Q: The target is a rhodanese-related sulfurtransferase: MKSVKEMVDEANAIVDHLPGAEALALHGREDVTFVDLRDIRELKREGRVPGAFHCPRGMLEFWLDPASPYANDVFQKGGTYVFFCAAGWRSALAARTAQEMGLEGVTHIEDGFAGWRDAGGAVETD

The starting binder is a nanobody: QVQLVETGGGLVQPGGSLRLSCTASGFSIRFRQLTWYRQAPGKQRELVAVIGSVTGRTNYTDSVRGRFTISRDNTKNMVYLQMNSLKPEDTAVYYCNVNNTDSWGQGTQVTVSS

Here is the predicted structure of the unmutated complex.
């Protein structure tokens, strides 16, 4: 059985990625969309990146595909998409999938929301 | 029409250098990840080098790290692979690829032999 660690390592070898500290410089830019792949309970418990679009990992492919009944216009904006999850594993797999589906300008935060927070990134709570 | 054309291959002695080029037409490479793969006779196609779509960071398979350099020129719509210190084990057909799709060109043959 292929491990999730192997899958994440393989994904990171072929997708663009950056540490949370570098992602801070992208935050707030008009041509950049942050995409939070975490479950809603993680957002409620740990906070959000201000302005990030919430797309739970389980819905990503269906929101990406313009022919899907769940298609979301956010993925038609163009520009840069910065995917992230808690620690960078789900987002590595998601970035690989999105590239295969044809989404351009995809990168992901390799150390996730944890790395974002550790670098002093803005966090919004309820 | 979307097309990728690899050039720059040839016969070279061990220790020599080659520069491969990949010309893209029908689309812009600007926001796309670019990779070089290679396939030796009887072997599976393997990743050689990657350059990221957003950060421009590069990554290499261990056997070529320090010897090969991937680069891009978005204004010329071209991708390059500079290959130095070539070894017989580098002999293969080299392919460039965009966004790691299943769309492949004919490749360019690199042969490292005395």
């Amino acid at each position: 059985m292929k491990s999730v660690k192997e899958m994440v390592d393989e994904a990171n070898a072929i997708v663009d990625h950056l540490p949370g500290a570098e992602a801070l410089a992208l935050h707030g830019r008009e041509d950049v969309t942050f995409v939070d792949l975490r479950d809603i309970r993680e957002l409620k418990r740990e906070g959000r990146v201000p302005g990030a679009f919430h797309c739970p990992r389980g819905m990503l492919e269906f929101w990406l595909d313009p022919a899907s009944p769940y298609a979301n216009d956010v993925f038609q904006k163009g520009g840069t998409y910065v995917f992230f999850c808690a620690a960078g594993w789900r987002s590595a797999l998601a970035a690989r999938t999105a590239q295969e589906m044809g989404l351009e300008g995809v990168t992901h935060i390799e150390d996730g929301f944890a790395g974002w927070r550790d670098a002093g990134g803005a966090v919004e709570t309820d | 029409q979307v097309q990728l054309v690899e050039t720059g291959g040839g016969l070279v002695q061990p220790g020599g250098s080659l520069r491969l080029s990949c010309t893209a037409s029908g689309f812009s490479i600007r926001f796309r990840q670019l990779t070089w793969y290679r396939q030796a006779p009887g072997k599976q196609r393997e990743l050689v080098a990657v350059i990221g779509s957003v950060t421009g960071r590069t990554n290499y398979t261990d056997s070529v790290r320090g010897r090969f350099t991937i680069s891009r020129d978005n204004t010329k719509n071209m991708v390059y692979l500079q290959m130095n210190s070539l070894k017989p084990e580098d002999t293969a057909v080299y392919y460039c690829n965009v966004n790691n799709t299943d769309s492949w060109g004919q490749g360019t043959q690199v042969t490292v032999s005395s």

Where do they meet?

A: Mainly along two stretches of the target, I14 to E22 and E104 to T107. In the binder's CDR1, F31 makes a backbone hydrogen bond with target G105, R32 forms a salt bridge with E104, and Q33 hydrogen-bonds to the backbone of I14, V15 and D16. In CDR2, V54 and T55 hydrogen-bond to target D16, and R57 pairs with E22. Numbering is sequential along each chain, with no antibody scheme. All structures and changes in binding here are predictions, not measurements.

Q: Does G52R/N99F in the binder improve binding, or is it a liability?

A: Neither; it's predicted to be about neutral, so the starting design remains the current lead. G52 only grazes target D16, whereas R52 rests against I14 and D16 and hydrogen-bonds to the backbone of A13 and I14. In CDR3, F99 settles against target Q99. Binder Q33 and L47 each lose a contact with I14, which may offset these gains.

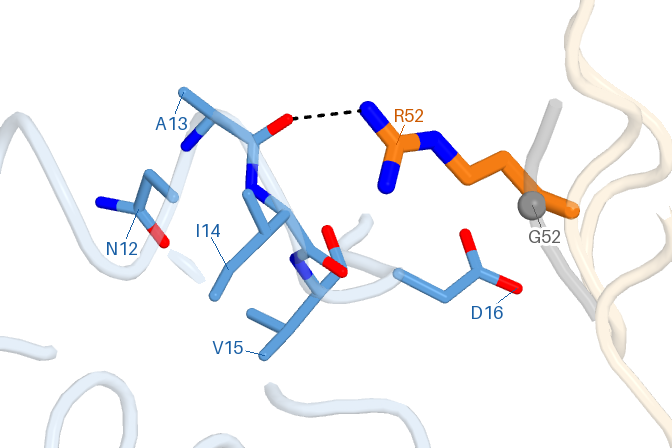
G52R beside target N12 to D16, with the old side chain gray, the new one orange and target residues blue. The close-ups each come from a single predicted structure, whose polar contacts are dashed; the text follows the consensus of the predictions, so the two can differ.

Q: Does the Q33R substitution tend to improve or spoil binding?

A: It's predicted to spoil it. Glutamine hydrogen-bonds to the target backbone from I14 to D16, and the longer, charged arginine may not fit there. The variant has no reliable structure to confirm that.

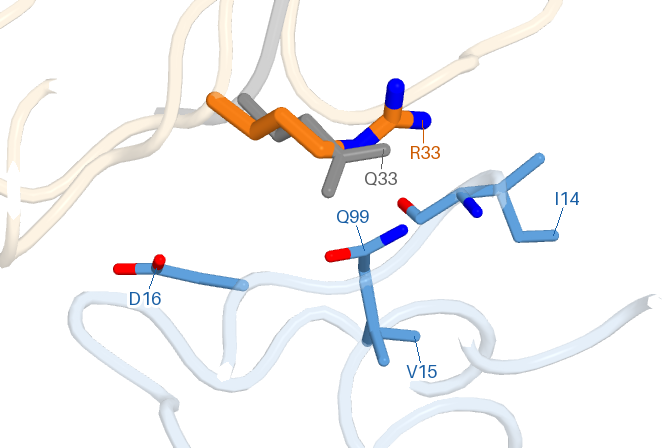
Q33R near target I14, V15, D16 and Q99.

Q: Should Q33K be considered a downgrade from the current lead?

A: Yes, a predicted downgrade, again without a trustworthy placement. Lysine, like arginine, is long and positive and cannot accept hydrogen bonds as an amide does, so this stretch of target backbone may disfavor such side chains.

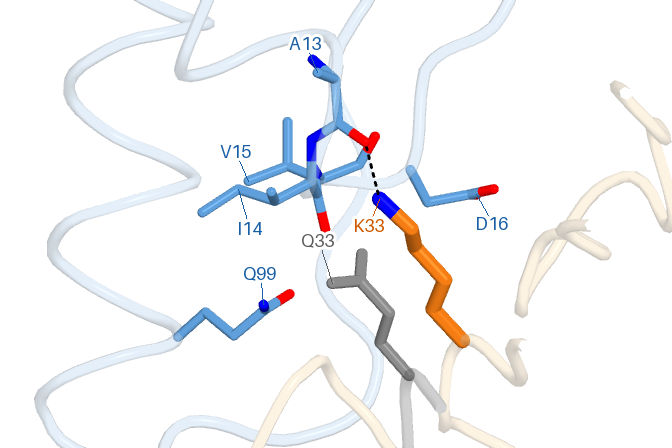
Q33K near target A13 to D16 and Q99.

Q: Does the N59E variant enhance binding?

A: No, it reduces predicted binding. N59, in CDR2, only brushes target A13, and the glutamate's position is uncertain, so the contacts don't explain the loss.

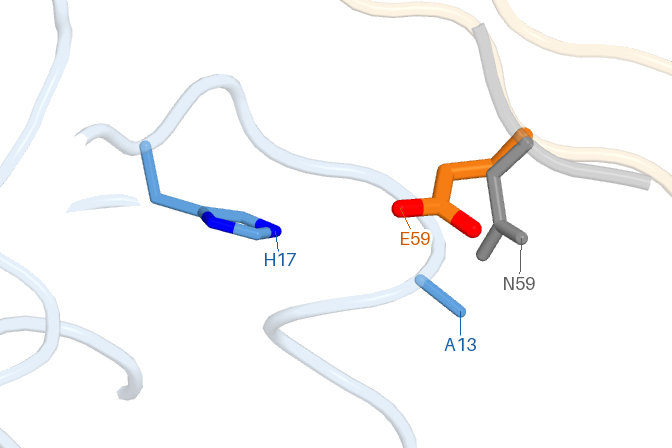
N59E with target A13 and H17.

Q: Is F31H/V54I an improvement or a liability?

A: A predicted liability. In the current lead, F31 bonds to the backbone of target G105, while V54 nestles against T80, G105 and T107. Isoleucine might crowd that spot, but the variant cannot be placed with confidence, and either substitution could be responsible.

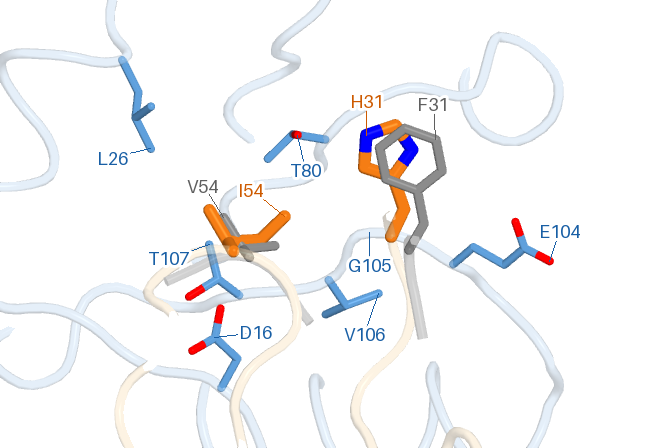
F31H/V54I with target D16, T80 and E104 to T107.

Q: Could you tell me whether Q33N helps or spoils binding?

A: It's predicted to help greatly, and becomes the current lead. The shorter amide keeps the hydrogen bond to the target's I14 backbone, gives up those to V15 and D16, and now bonds to and lies against target Q99. Binder N99 also gains a bond to that residue's backbone, and F31 gains contact with target E104. A smaller polar side chain seems to let the neighboring loops seat better.

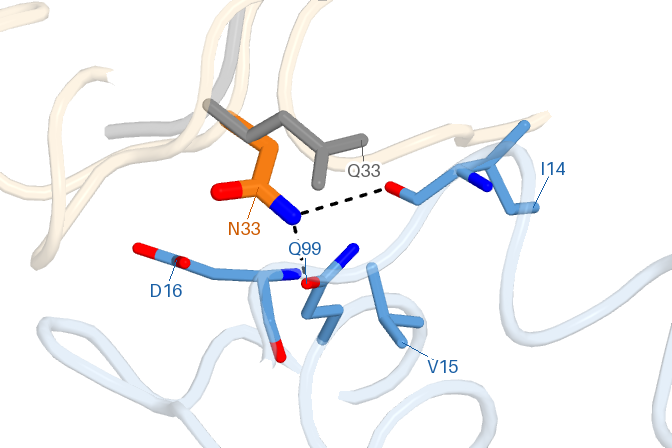
Q33N among target I14, V15, D16 and Q99.

Q: Would R32N/G52F count as a downgrade?

A: No, a predicted upgrade, and both substitutions are carried forward. N32 replaces the salt bridge to target E104 with a hydrogen bond and packing. F52 covers target I14, V15 and D16, where glycine offered almost nothing. A few contacts go, including binder N33's bond to I14. Filling the empty space plausibly helps, though the two effects aren't separated.

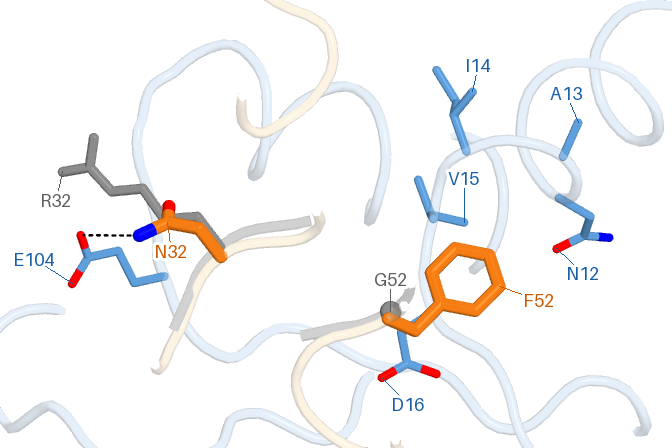
R32N/G52F with target N12 to D16 and E104.

Q: Does N33V/T55Y strengthen binding?

A: No, it weakens modelled binding. Valine cannot make N33's hydrogen bond to target Q99. Y55 reaches target L26 and the E22 backbone and still touches L18, but abandons both of threonine's bonds to D16. Either polar loss could outweigh the new contacts.

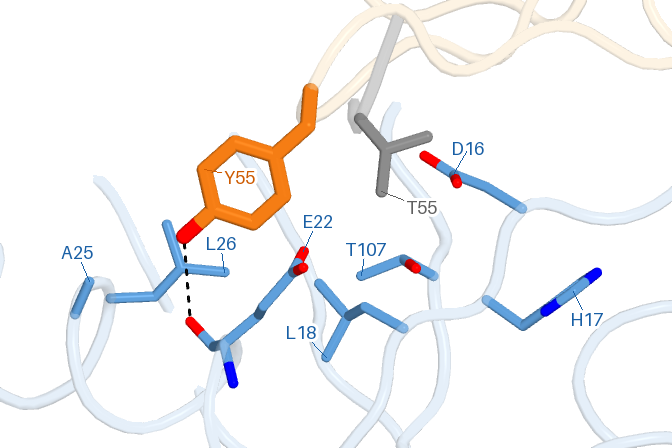
T55Y with target D16, L18, E22 and L26.

Q: Does V54Y/R57W improve binding, or is it a liability?

A: It's predicted to be a large liability. Tyrosine may be too bulky for valine's place against target T80, G105 and T107, and tryptophan lacks the charge for R57's salt bridge to E22. No dependable structure shows what they do instead.

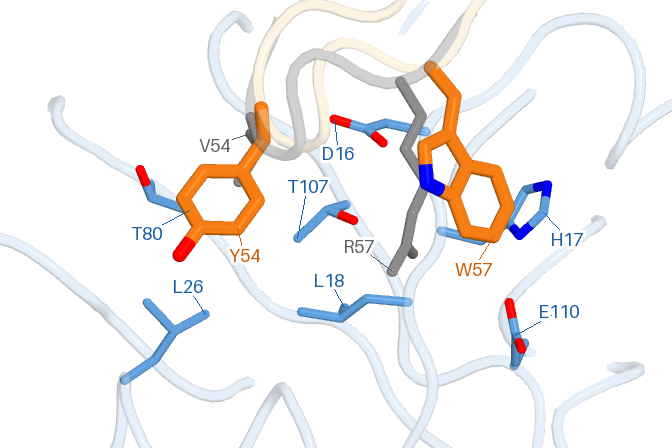
V54Y/R57W with target D16, L18, T80 and T107.

Q: Does F31L/F52I tend to improve binding or spoil it?

A: It's expected to spoil it badly. Two rings go, F31 from against target E104 and F52 from across I14 to D16. Smaller, branched side chains may cover those surfaces poorly, though their arrangement is unresolved.

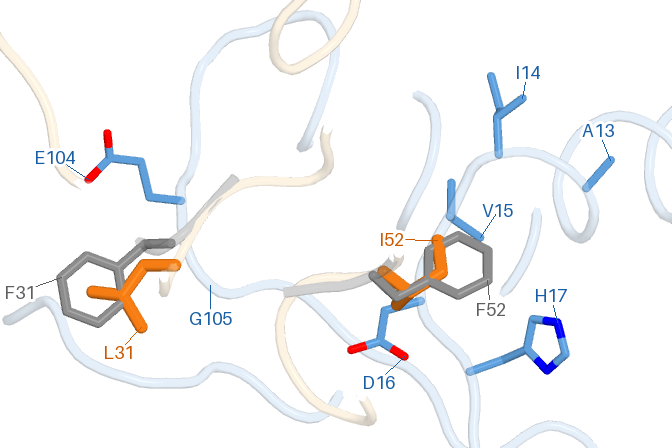
F31L/F52I with target A13 to H17, E104 and G105.

Q: Is T55V a step down from the current lead?

A: Yes, a large predicted step down. Valine is about threonine's size, and keeps the contact with target L18 and the bond from its own backbone to D16. It lacks the hydroxyl, however, so the side-chain bond to D16 disappears, along with packing there. As a lone substitution, it suggests that this hydroxyl is an important partner for the target's carboxylate.

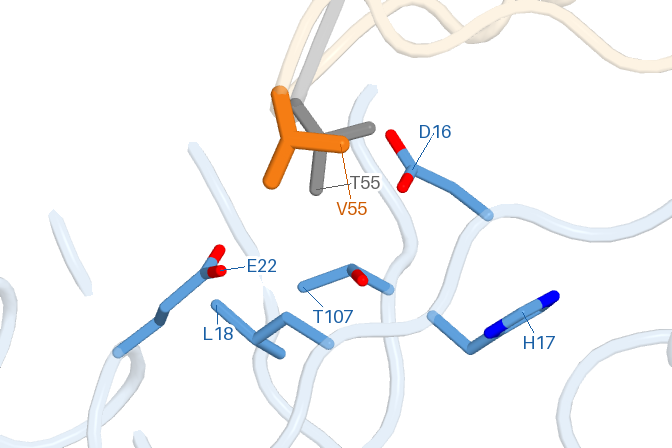
T55V beside target D16, H17 and L18.

Q: Does F31R/R57K enhance binding?

A: Yes, it enhances predicted binding, and the pair joins the current lead. R31 keeps phenylalanine's contacts with target E104 and G105, and its long side chain also reaches G79, touching it and donating a hydrogen bond to its backbone. K57 preserves the salt bridge to target E22. The new contacts point toward R31, but neither substitution is tested alone.

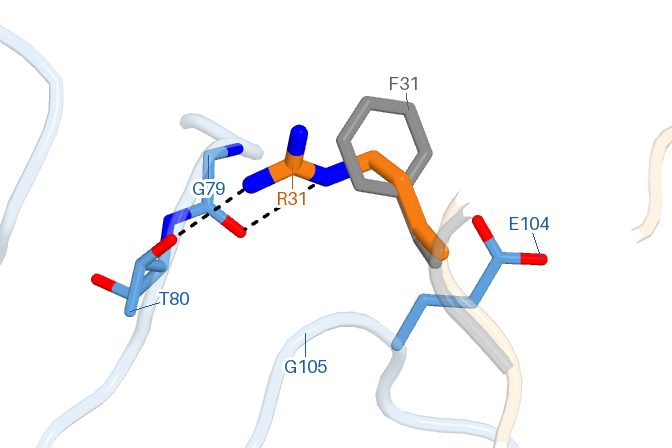
F31R with target G79, T80, E104 and G105.

Q: Is T55N/N99S a benefit or a liability?

A: A severe predicted liability. N55 retains both bonds to target D16 and adds one to the H17 backbone, but loses threonine's contact with L18. Binder S99 still touches target Q99 without hydrogen-bonding to it. Either loss may matter, so bonding to D16 does not guarantee a good result.

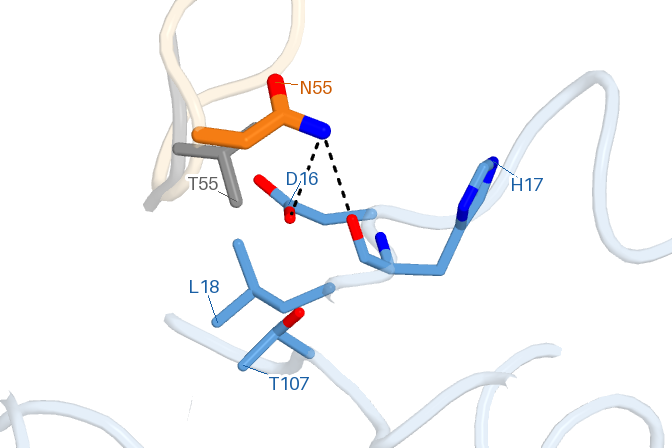
T55N beside target D16, H17, L18 and T107.

Q: Would you expect F52R to improve or spoil binding?

A: To spoil it, by prediction. Arginine adds hydrogen bonds to target H17 and the backbone of N12, A13 and V15, but loses the ring's contact with I14. Covering that nonpolar side chain may be worth more than polar bonds that must compete with water.

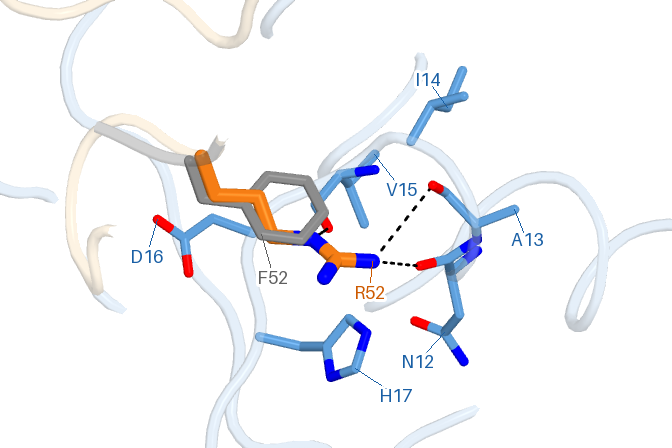
F52R along target N12 to H17.

Q: Should R31L/F52L be considered a downgrade?

A: Yes, a large one in the predictions. L31 keeps the backbone bond to target G105 but no longer reaches G79. L52 touches target V15 and D16 but misses I14. Both substitutions give up reach, and gains elsewhere apparently don't compensate.

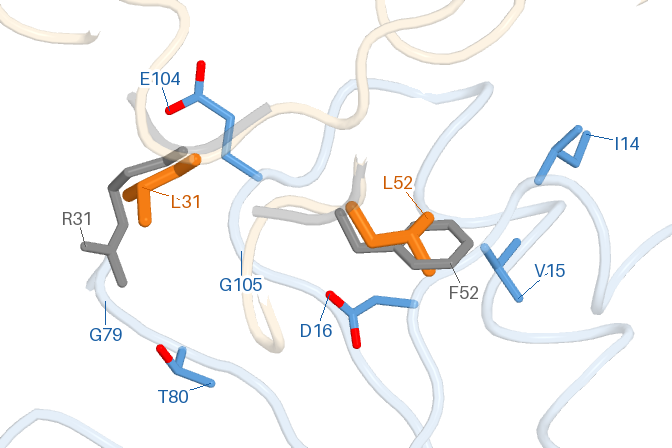
R31L/F52L with target I14 to D16, G79, E104 and G105.

Q: Does the N32E/F52W variant enhance binding?

A: No, computed binding falls. Where N32 hydrogen-bonds to target E104, E32 sets one negative charge beside another, and binder R31 loses its backbone bond to G105. W52 keeps phenylalanine's packing, extends it to target H17 and bonds to the I14 and V15 backbone. Repulsion is a plausible cause, although tryptophan's bulk could contribute.

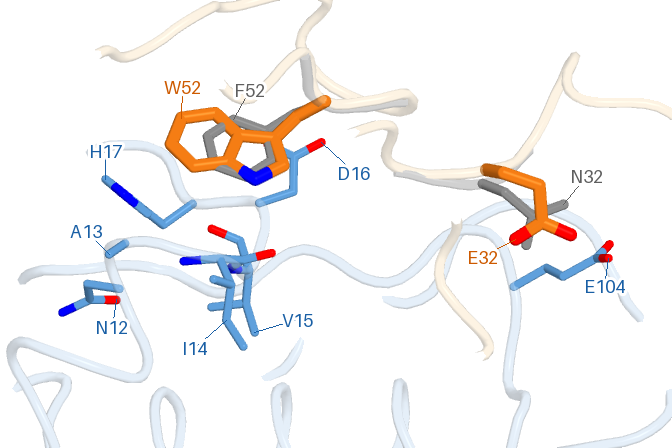
N32E/F52W with target N12 to H17 and E104.

Q: Does R31K/T55R improve binding, or is it a liability?

A: It's a major predicted liability. K31 loses arginine's hold on target G79. R55 gives up the side-chain bond to target D16 and pairs with E22, while binder K57 loses its own bridge to E22. The new salt bridge thus appears merely to replace an existing one.

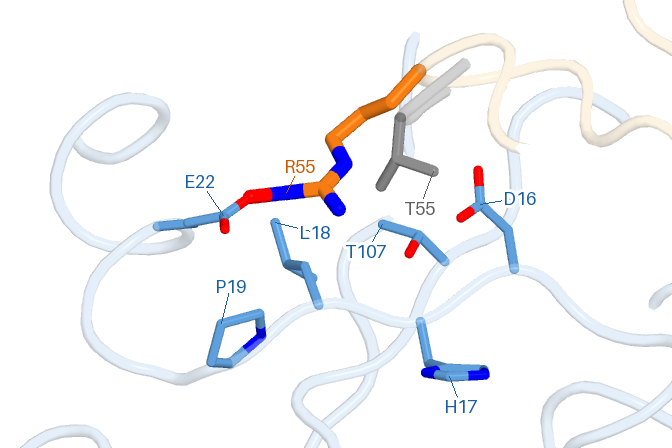
T55R with target D16 to P19 and E22.

Q: Does F52Y/N100D tend to help or spoil binding?

A: It's predicted to spoil it. Y52 keeps the ring's packing and adds bonds to the backbone of target N12 and A13. In CDR3, D100 still touches target I14 and gains a salt bridge to R96, but sits near the target's E100. That repulsion, or the cost of burying a hydroxyl, may outweigh the gains.

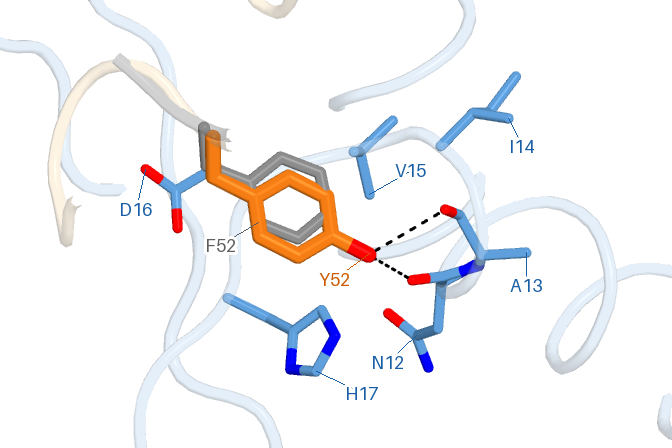
F52Y along target N12 to H17.

Q: Which design comes out best overall?

A: The one carrying F31R/R32N/Q33N/G52F/R57K. It's predicted to bind far better than the start, with a confidently modelled interface.

Its sequence is: QVQLVETGGGLVQPGGSLRLSCTASGFSIRRNNLTWYRQAPGKQRELVAVIFSVTGKTNYTDSVRGRFTISRDNTKNMVYLQMNSLKPEDTAVYYCNVNNTDSWGQGTQVTVSS

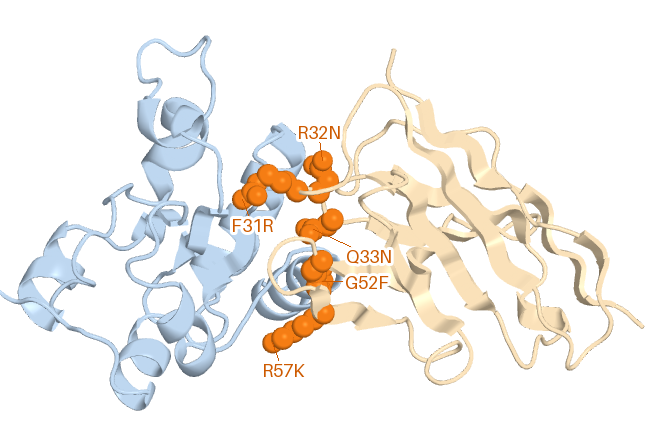
The final complex, with the target pale blue, the binder pale orange and side chains that differ from the start as orange spheres.

Q: What does this target want from a binder?

A: In CDR1, the predictions favor polar side chains of particular lengths. The clearest case is a short amide at 33, bonding to target Q99. Arginine at 31, reaching the G79 backbone, and asparagine at 32, beside E104, are also favored, though each arrives with another substitution.

In CDR2, they favor phenylalanine at 52 across target I14 to D16, a compact valine at 54 against T80, G105 and T107, and a positive charge at 57 for E22. At 55 they favor threonine, the only residue tried there that both bonds to D16 through its side chain and touches L18. Binder L47 and N100 add contact with target I14, and binder N99 with target Q99.

The predictions argue against long positive side chains at 33, arginine in place of F52, glutamate at 59 and removing the hydroxyl at 55. Less directly, they discourage extra bulk at 54 and acidic residues near target E104 or E100. Additional hydrogen bonds alone are a poor guide, since several variants gain them and still lose predicted binding.